The target is the dinitrogenase iron-molybdenum cofactor biosynthesis protein from Eggerthellaceae, possibly a single domain of it.

Target sequence: MRIAVASDDLNVSTNVGRCTSYMCYTVDRGVITQCQNFPNPCLPPVSTAALLHNLGVDLLLSYSLDESVRRVLQEGGVEVVTGVTGTARGAVESYLAHWLLDGEALESEGEAPEELG

Starting minibinder sequence: SDNLLFHVTIWDDGEPETVILTLDELEELLRELGLDLAELAEEAELYSSYDNDNIVYISFRVDKGGYRVYFIYMYDKNTGELFYYIIIRPLNQ

This is the structural model for those sequences.
């Protein structure tokens, strides 16, 4: 999967329409395997959705996003998570940690503790 | 060709402005910044690229004259359209 972060330098941008770049992280089996930075040409929302979708982006992490823009992205096949702060890489790692914990919970339903107190 | 249009984004004090320019207008804008398009293009280095079933995206970066300039070539495989984006960002502080 590919996760993009609306970024200014290495940090999550507070302004998605004016972020300087999209930092795109390729994730395989819960691990970041590649990072590419795509400078933002500041396109209108429909064209931005098309660009991100065409770049293979499944998910955009951002600080905030107008609901109308979120809808355009979602209709273009790009899911959005808002309320994200900090470094771009840290934001992706935090998202993956939540995803991995959910996955571990599913896997652990088949696990039994071997040791007894 | 004489019909080429460039989508140029200029960053000033953290605010982007986007304009659509012909080649001659782009050359003039760059000259106003003390830059030369041919020199930038010659010195630019591959920065990021991505190729899949939908798109070819190739970007180049060059730092010169107090500016960071990106050249972005984007080919939409579904429509056959080729887009030229240029981003000019001051190397401040």
């Amino acid at each position: 999967m590919r996760i993009a972060v609306a970024s200014d330098d290495l940090n999550v941008s507070t302004n998605v329409g004016r972020c300087t770049s999209y930092m795109c992280y390729t994730v395989d089996r819960g691990v970041i395997t590649q990072c590419q930075n795509f400078p933002n040409p500041c396109l209108p929302p429909v064209s931005t959705a098309a660009l991100l979708h065409n770049l293979g982006v499944d998910l955009l992490l951002s600080y905030s996003l107008d609901e109308s823009v979120r809808r355009v992205l979602q209709e273009g096949g790009v899911e959005v998570v808002t309320g994200v702060t900090g470094t771009a890489r840290g934001a992706v790692e935090s998202y993956l940690a939540h995803w991995l914990l959910d996955g571990e919970a599913l896997e652990s339903e088949g696990e039994a503790p071997e040791e007894l107190g | 060709s004489d019909n080429l249009l460039f989508h140029v984004t200029i960053w000033d004090d953290g605010e982007p402005e986007t304009v659509i320019l012909t080649l001659d207008e782009l050359e003039e804008l760059l000259r106003e910044l003390g830059l030369d398009l041919a020199e930038l293009a010659e010195e630019a280095e591959l920065y990021s690229s991505y190729d899949n079933d939908n798109i070819v995206y190739i970007s180049f970066r060059v730092d010169k004259g107090g500016y960071r300039v990106y050249f972005i070539y984007m080919y939409d495989k579904n429509t056959g359209e080729l887009f030229y984006y240029i981003i000019i960002r001051p190397l401040n502080q």

All structures and binding changes described here are a model's predictions, and none has been measured.

What does I55M do to the starting binder, our first working design, whose Ile55 rests against the target's Asn54?

Result: Computed binding goes down. Met55 keeps that contact and reaches the target's Leu51, while the binder's Trp11 loses touch with target Arg18. A flexible chain may suit this strand position less well than branched isoleucine.

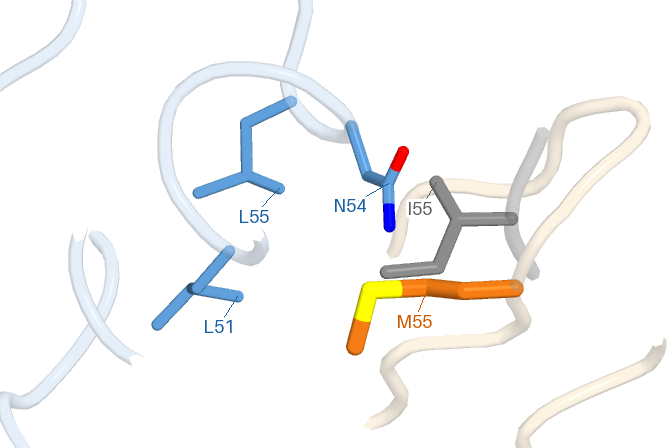
I55M beside target Leu51, Asn54 and Leu55, with the old side chain gray, the new one orange and the target's residues blue. These views use one predicted model apiece and draw its polar contacts as dashes; the description keeps to bonds found in a majority of the models.

The binder's Trp11 lies across target Arg18, Cys19 and Thr20. How does W11Y fare?

Result: The calculation disfavors it. Tyr11 touches Arg18 and Cys42 but leaves Cys19 and Thr20. Contacts with target Pro39 are rearranged, and the binder's Thr9 loses its hydrogen bond to target Pro41. Tryptophan's broader ring probably covers this patch better.

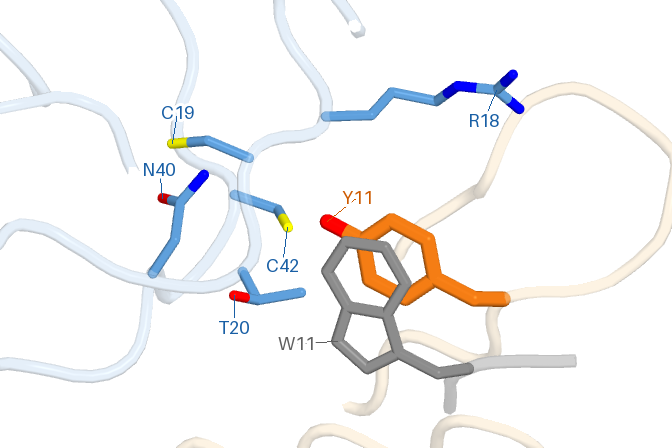
W11Y with target Arg18, Cys19, Thr20 and Cys42.

What happens with N52L, where the binder's Asn52 makes a hydrogen bond to the backbone of target Asn54?

Result: Computed binding falls sharply. Leu52 meets target Leu55, but its side chain cannot form the hydrogen bond. Along the same strand, the binder's Ser48 and Ser49 lose their bonds to target Asn37 and Gln36, which suggests that Asn52 helps hold the strand in place.

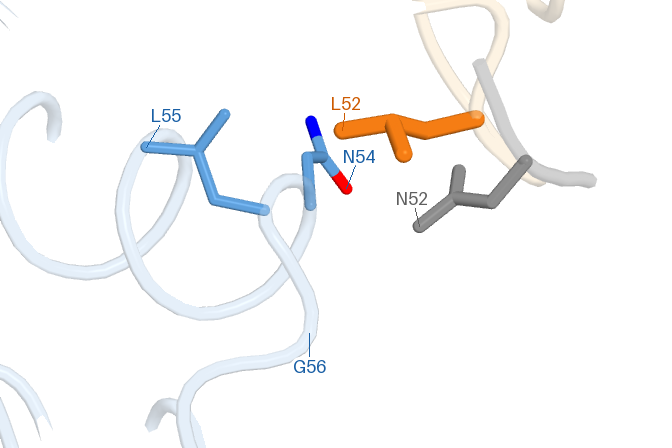
N52L near target Asn54, Leu55 and Gly56.

The binder's Tyr50 sits against target Arg2, Phe38 and Leu55. What comes of Y50P?

Result: This design is strongly disfavored by the calculation, and the model cannot place it reliably on the target. Proline removes the aromatic ring and a backbone NH, so it may both empty the site and distort the strand.

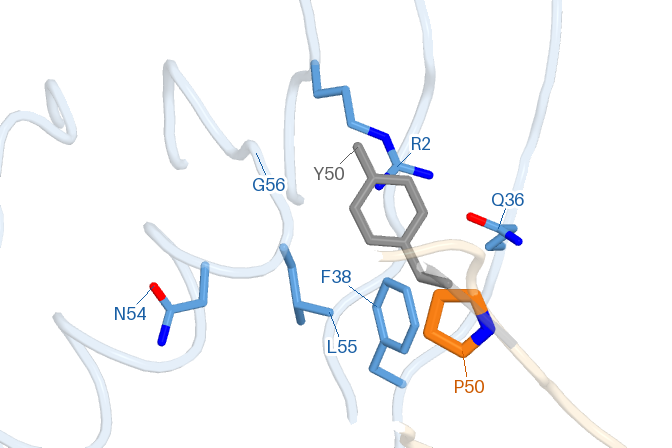
Y50P with target Arg2, Gln36, Phe38 and Leu55.

How about N52P, again replacing the binder side chain that bonds to the backbone of target Asn54?

Result: Computed binding drops. Pro52 only grazes that residue. The binder's own Asn54 gains a hydrogen bond to its target namesake, but this apparently does not make up for the one lost.

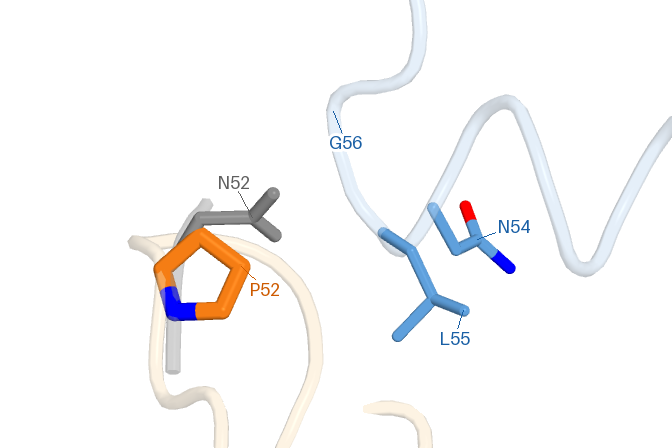
N52P near target Asn54, Leu55 and Gly56.

What does T9M do, given that the binder's Thr9 touches target Cys42 and hydrogen-bonds to the backbone of target Pro41?

Result: The mutation is disfavored by the calculation. Met9 still touches Cys42 but has no hydroxyl for the hydrogen bond, a likely cause of the decline. The binder's Pro16 also leaves Cys42, and its Arg89 loses a salt bridge to target Asp9.

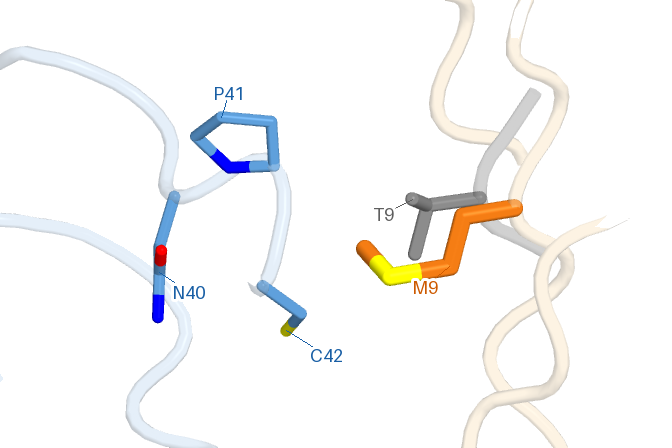
T9M beside target Asn40, Pro41 and Cys42.

The binder's Arg89 forms that salt bridge with target Asp9 and also touches target Thr20. What follows from R89T?

Result: Computed binding is essentially unchanged, although Thr89 makes no lasting contact with the target. The salt bridge seems to add little, perhaps because water competes well for exposed charges. The working design keeps Arg89.

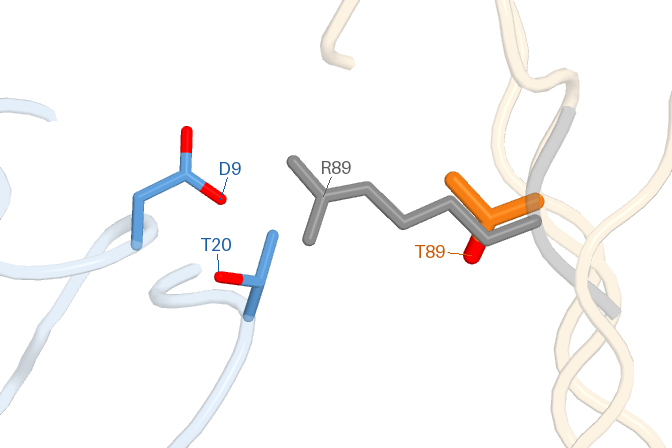
R89T with target Asp9 and Thr20.

What if N52M puts methionine in place of the binder's hydrogen-bond partner for the target Asn54 backbone?

Result: Computed binding goes down steeply. Met52 contacts target Leu55, while the binder's Tyr50 loses Leu55 and its Ser49 loses the backbone bond to target Gln36. As with leucine, a hydrophobic side chain seems to trade a polar anchor for packing that unsettles the strand.

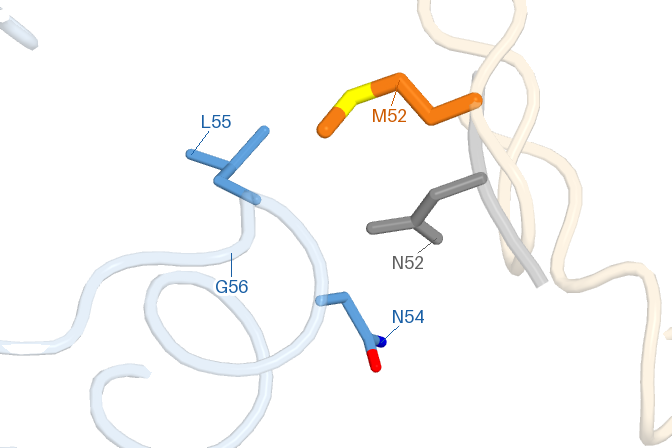
N52M near target Asn54, Leu55 and Gly56.

The binder's Thr18 only brushes target Pro41 and Cys42. What is the effect of T18A?

Result: The calculation is indifferent. Ala18 still skims Cys42, and there was probably little to lose at so marginal a position. Thr18 stays.

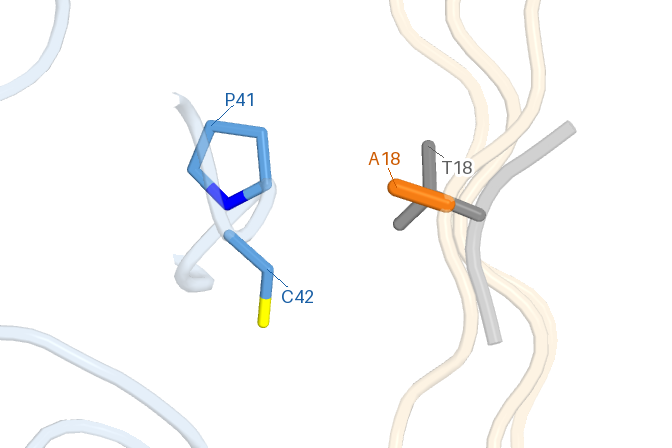
T18A beside target Pro41 and Cys42.

What about N54S, in the binder loop where Asn54 leans on the target's Asn54?

Result: Computed binding holds about level. The smaller Ser54 makes the same contact, so the amide appears dispensable. The mutation is not carried forward.

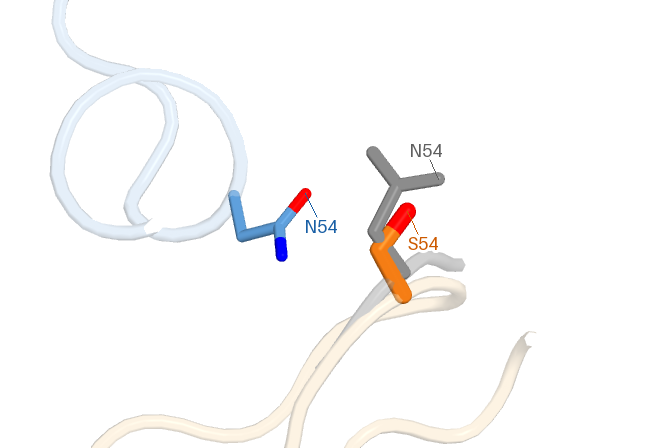
N54S next to target Asn54.

The binder's Ile55 also touches target Asn54. How does I55Q compare?

Result: Computed binding goes down. Gln55 keeps the contact, so the contacts alone do not explain the loss. Glutamine and methionine both lack isoleucine's branch next to the backbone, which may help steady the strand. The starting binder remains the working design.

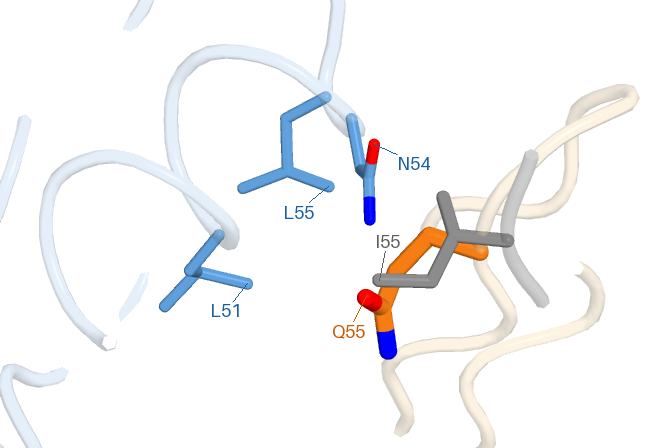
I55Q with target Leu51, Asn54 and Leu55.

The binder's Ser48 hydrogen-bonds to the backbone of target Asn37. What does S48T do?

Result: Computed binding rises sharply, and this becomes the working design. Thr48 keeps the hydrogen bond and adds contact with target Phe38. The binder's Tyr57 and Ile72 now reach target Pro39, though Tyr57 leaves target Leu55. Threonine retains the hydroxyl, adds a methyl group and is well suited to strands, so it probably improves packing and steadies the backbone together.

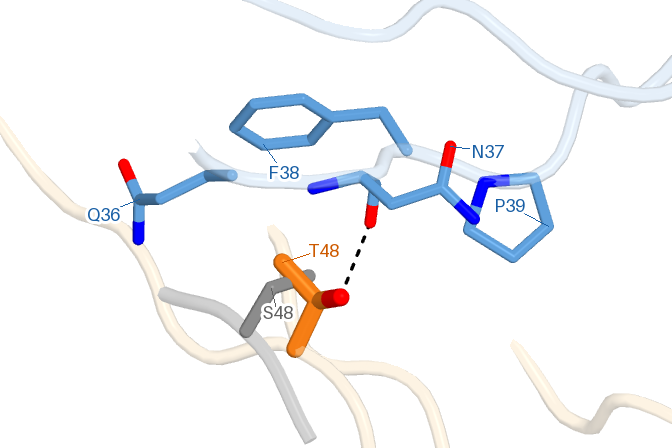
S48T alongside target Gln36, Asn37, Phe38 and Pro39.

With Thr48 in place, what does N52D do to the binder position that bonds to the backbone of target Asn54?

Result: The calculation disfavors this design. Asp52 makes only a glancing contact with Asn54, and the binder's Ile72 loses target Pro39. Aspartate has nearly asparagine's shape but is charged and lacks its NH2 donor. Every replacement tried here loses the hydrogen bond, which points to that donor as the important feature.

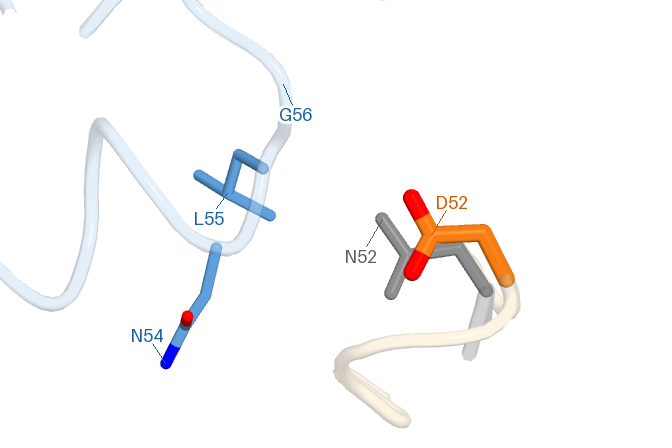
N52D near target Asn54, Leu55 and Gly56.

The binder's Tyr47 hydrogen-bonds to target Asn37 and lies against target Pro39. Where does Y47W lead?

Result: There is no appreciable change in computed binding. Trp47 preserves both interactions and also rests against Asn37. Either ring, with its polar group, seems adequate, and the working design keeps Tyr47.

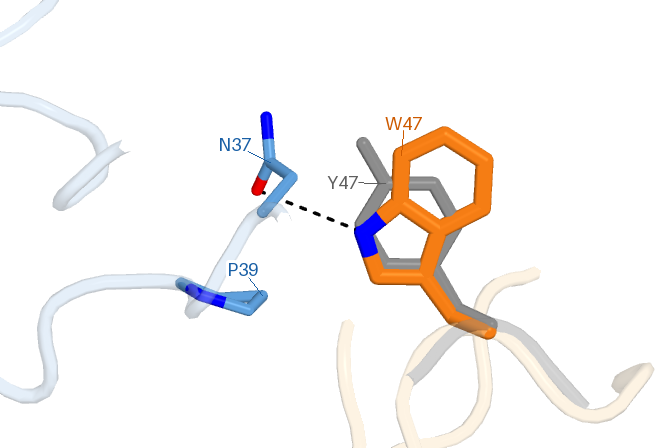
Y47W with target Asn37 and Pro39.

In the working design, Tyr50 contacts target Arg2, Phe38 and Leu55, and also hydrogen-bonds to the Leu55 backbone. What happens with Y50R?

Result: Computed binding plunges, and the model finds no dependable arrangement for the complex. Arginine would bring a positive charge to a largely hydrophobic site, close to target Arg2. Since it does not constrain the backbone as proline does, the two designs together suggest that the ring itself matters.

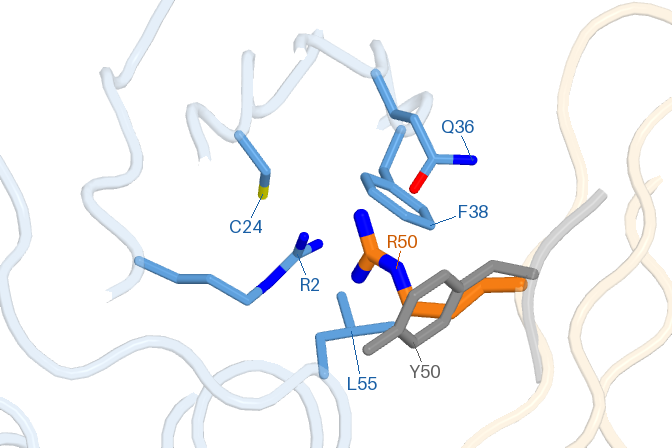
Y50R laid onto the earlier design's pose, with target Arg2, Gln36, Phe38 and Leu55.

What of R89Y, which puts a ring where the binder's Arg89 pairs with target Asp9 and touches target Thr20?

Result: The design is neither favored nor disfavored by the calculation. Tyr89 has no salt bridge and only faint contact with Thr20. As with threonine, the position appears to contribute little, and Arg89 is retained.

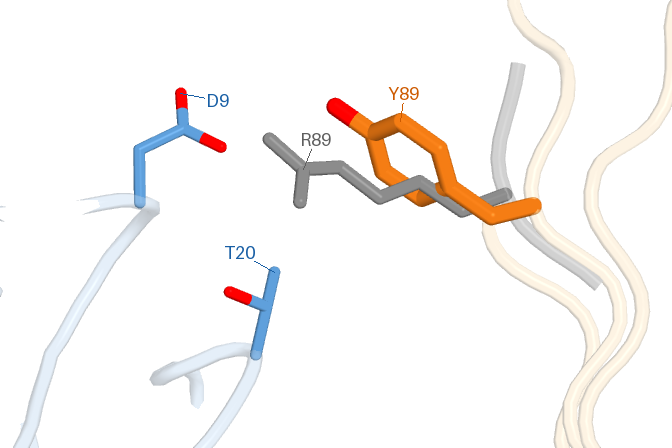
R89Y with target Asp9 and Thr20.

How does Y50F fare, removing the hydroxyl from the binder ring that sits among target Arg2, Phe38 and Leu55?

Result: The mutation is favored by the calculation and joins S48T in the working design. Phe50 keeps its contacts with those residues, while the hydrogen bond to the Leu55 backbone is gone. That bond may not have repaid the cost of drawing the hydroxyl out of water, leaving a plain hydrophobic ring the better fit.

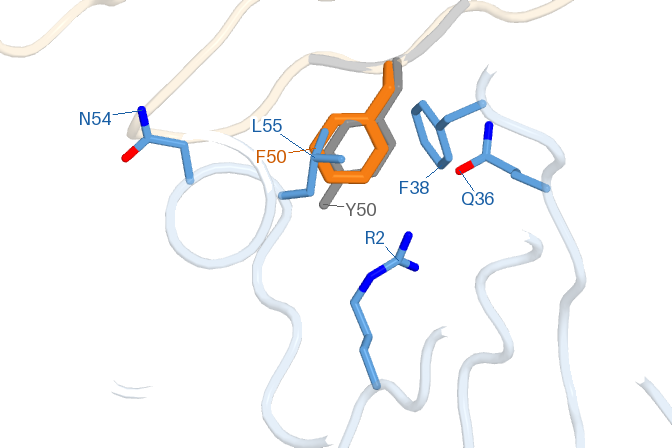
Y50F among target Arg2, Gln36, Phe38 and Leu55.

What does N54R do in the binder loop, where Asn54 touches the target's Asn54?

Result: Computed binding stays much the same. Arg54 keeps that contact, reaches target His53 and hydrogen-bonds to its backbone. Fixing a long, flexible side chain in place may cost about what those contacts return. The mutation is not kept.

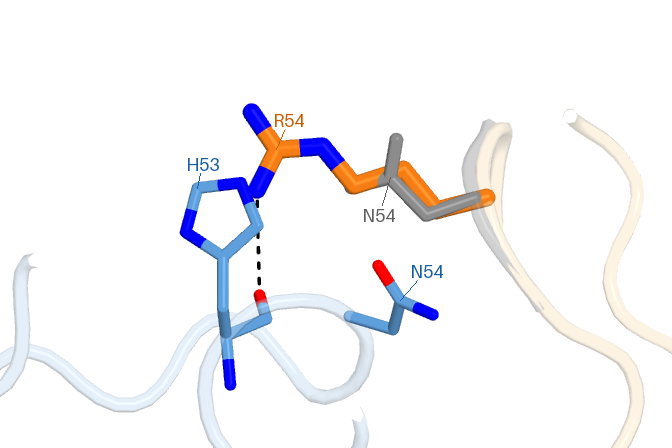
N54R beside target His53 and Asn54.

The best design overall is S48T+Y50F, with a confidently modelled interface and computed binding far above that of the start.

Final sequence: SDNLLFHVTIWDDGEPETVILTLDELEELLRELGLDLAELAEEAELYTSFDNDNIVYISFRVDKGGYRVYFIYMYDKNTGELFYYIIIRPLNQ

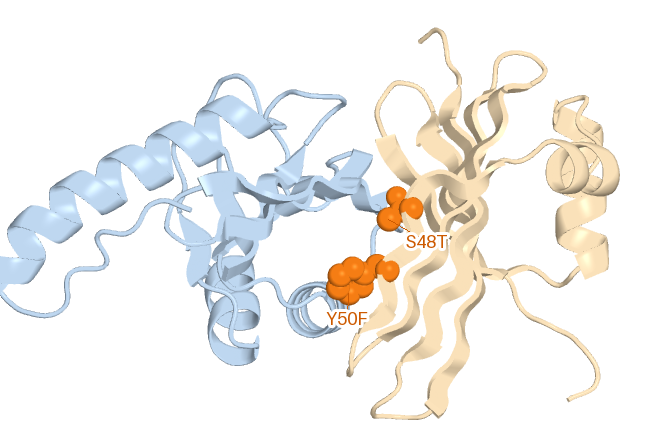
The final complex, with the target pale blue, the binder pale orange and the mutated side chains Thr48 and Phe50 as orange spheres.

So what does this target want from a binder? The predictions favor a strand running along target Gln36 to Pro39, held by backbone hydrogen bonds and packed around target Phe38. On that binder strand they favor threonine at 48, offering both a hydroxyl and a methyl group; a hydrophobic aromatic ring at 50, against target Arg2, Phe38 and Leu55; and asparagine at 52, bonding to the target Asn54 backbone. Elsewhere they prefer branched Ile55, the hydroxyl of Thr9 at target Pro41, and the broad ring of Trp11 over target Arg18 to Thr20. The binder's Tyr57, Tyr70, Tyr85 and Ile87 cover target Pro39 to Leu43 in the model, but were not varied.

Binder positions 18, 47, 54 and 89 tolerate the substitutions tried, and extra contacts at 47 or 54 bring no predicted gain. The predictions argue most strongly against proline or arginine at 50 and long hydrophobic side chains at 52, and they also disfavor proline or aspartate at 52.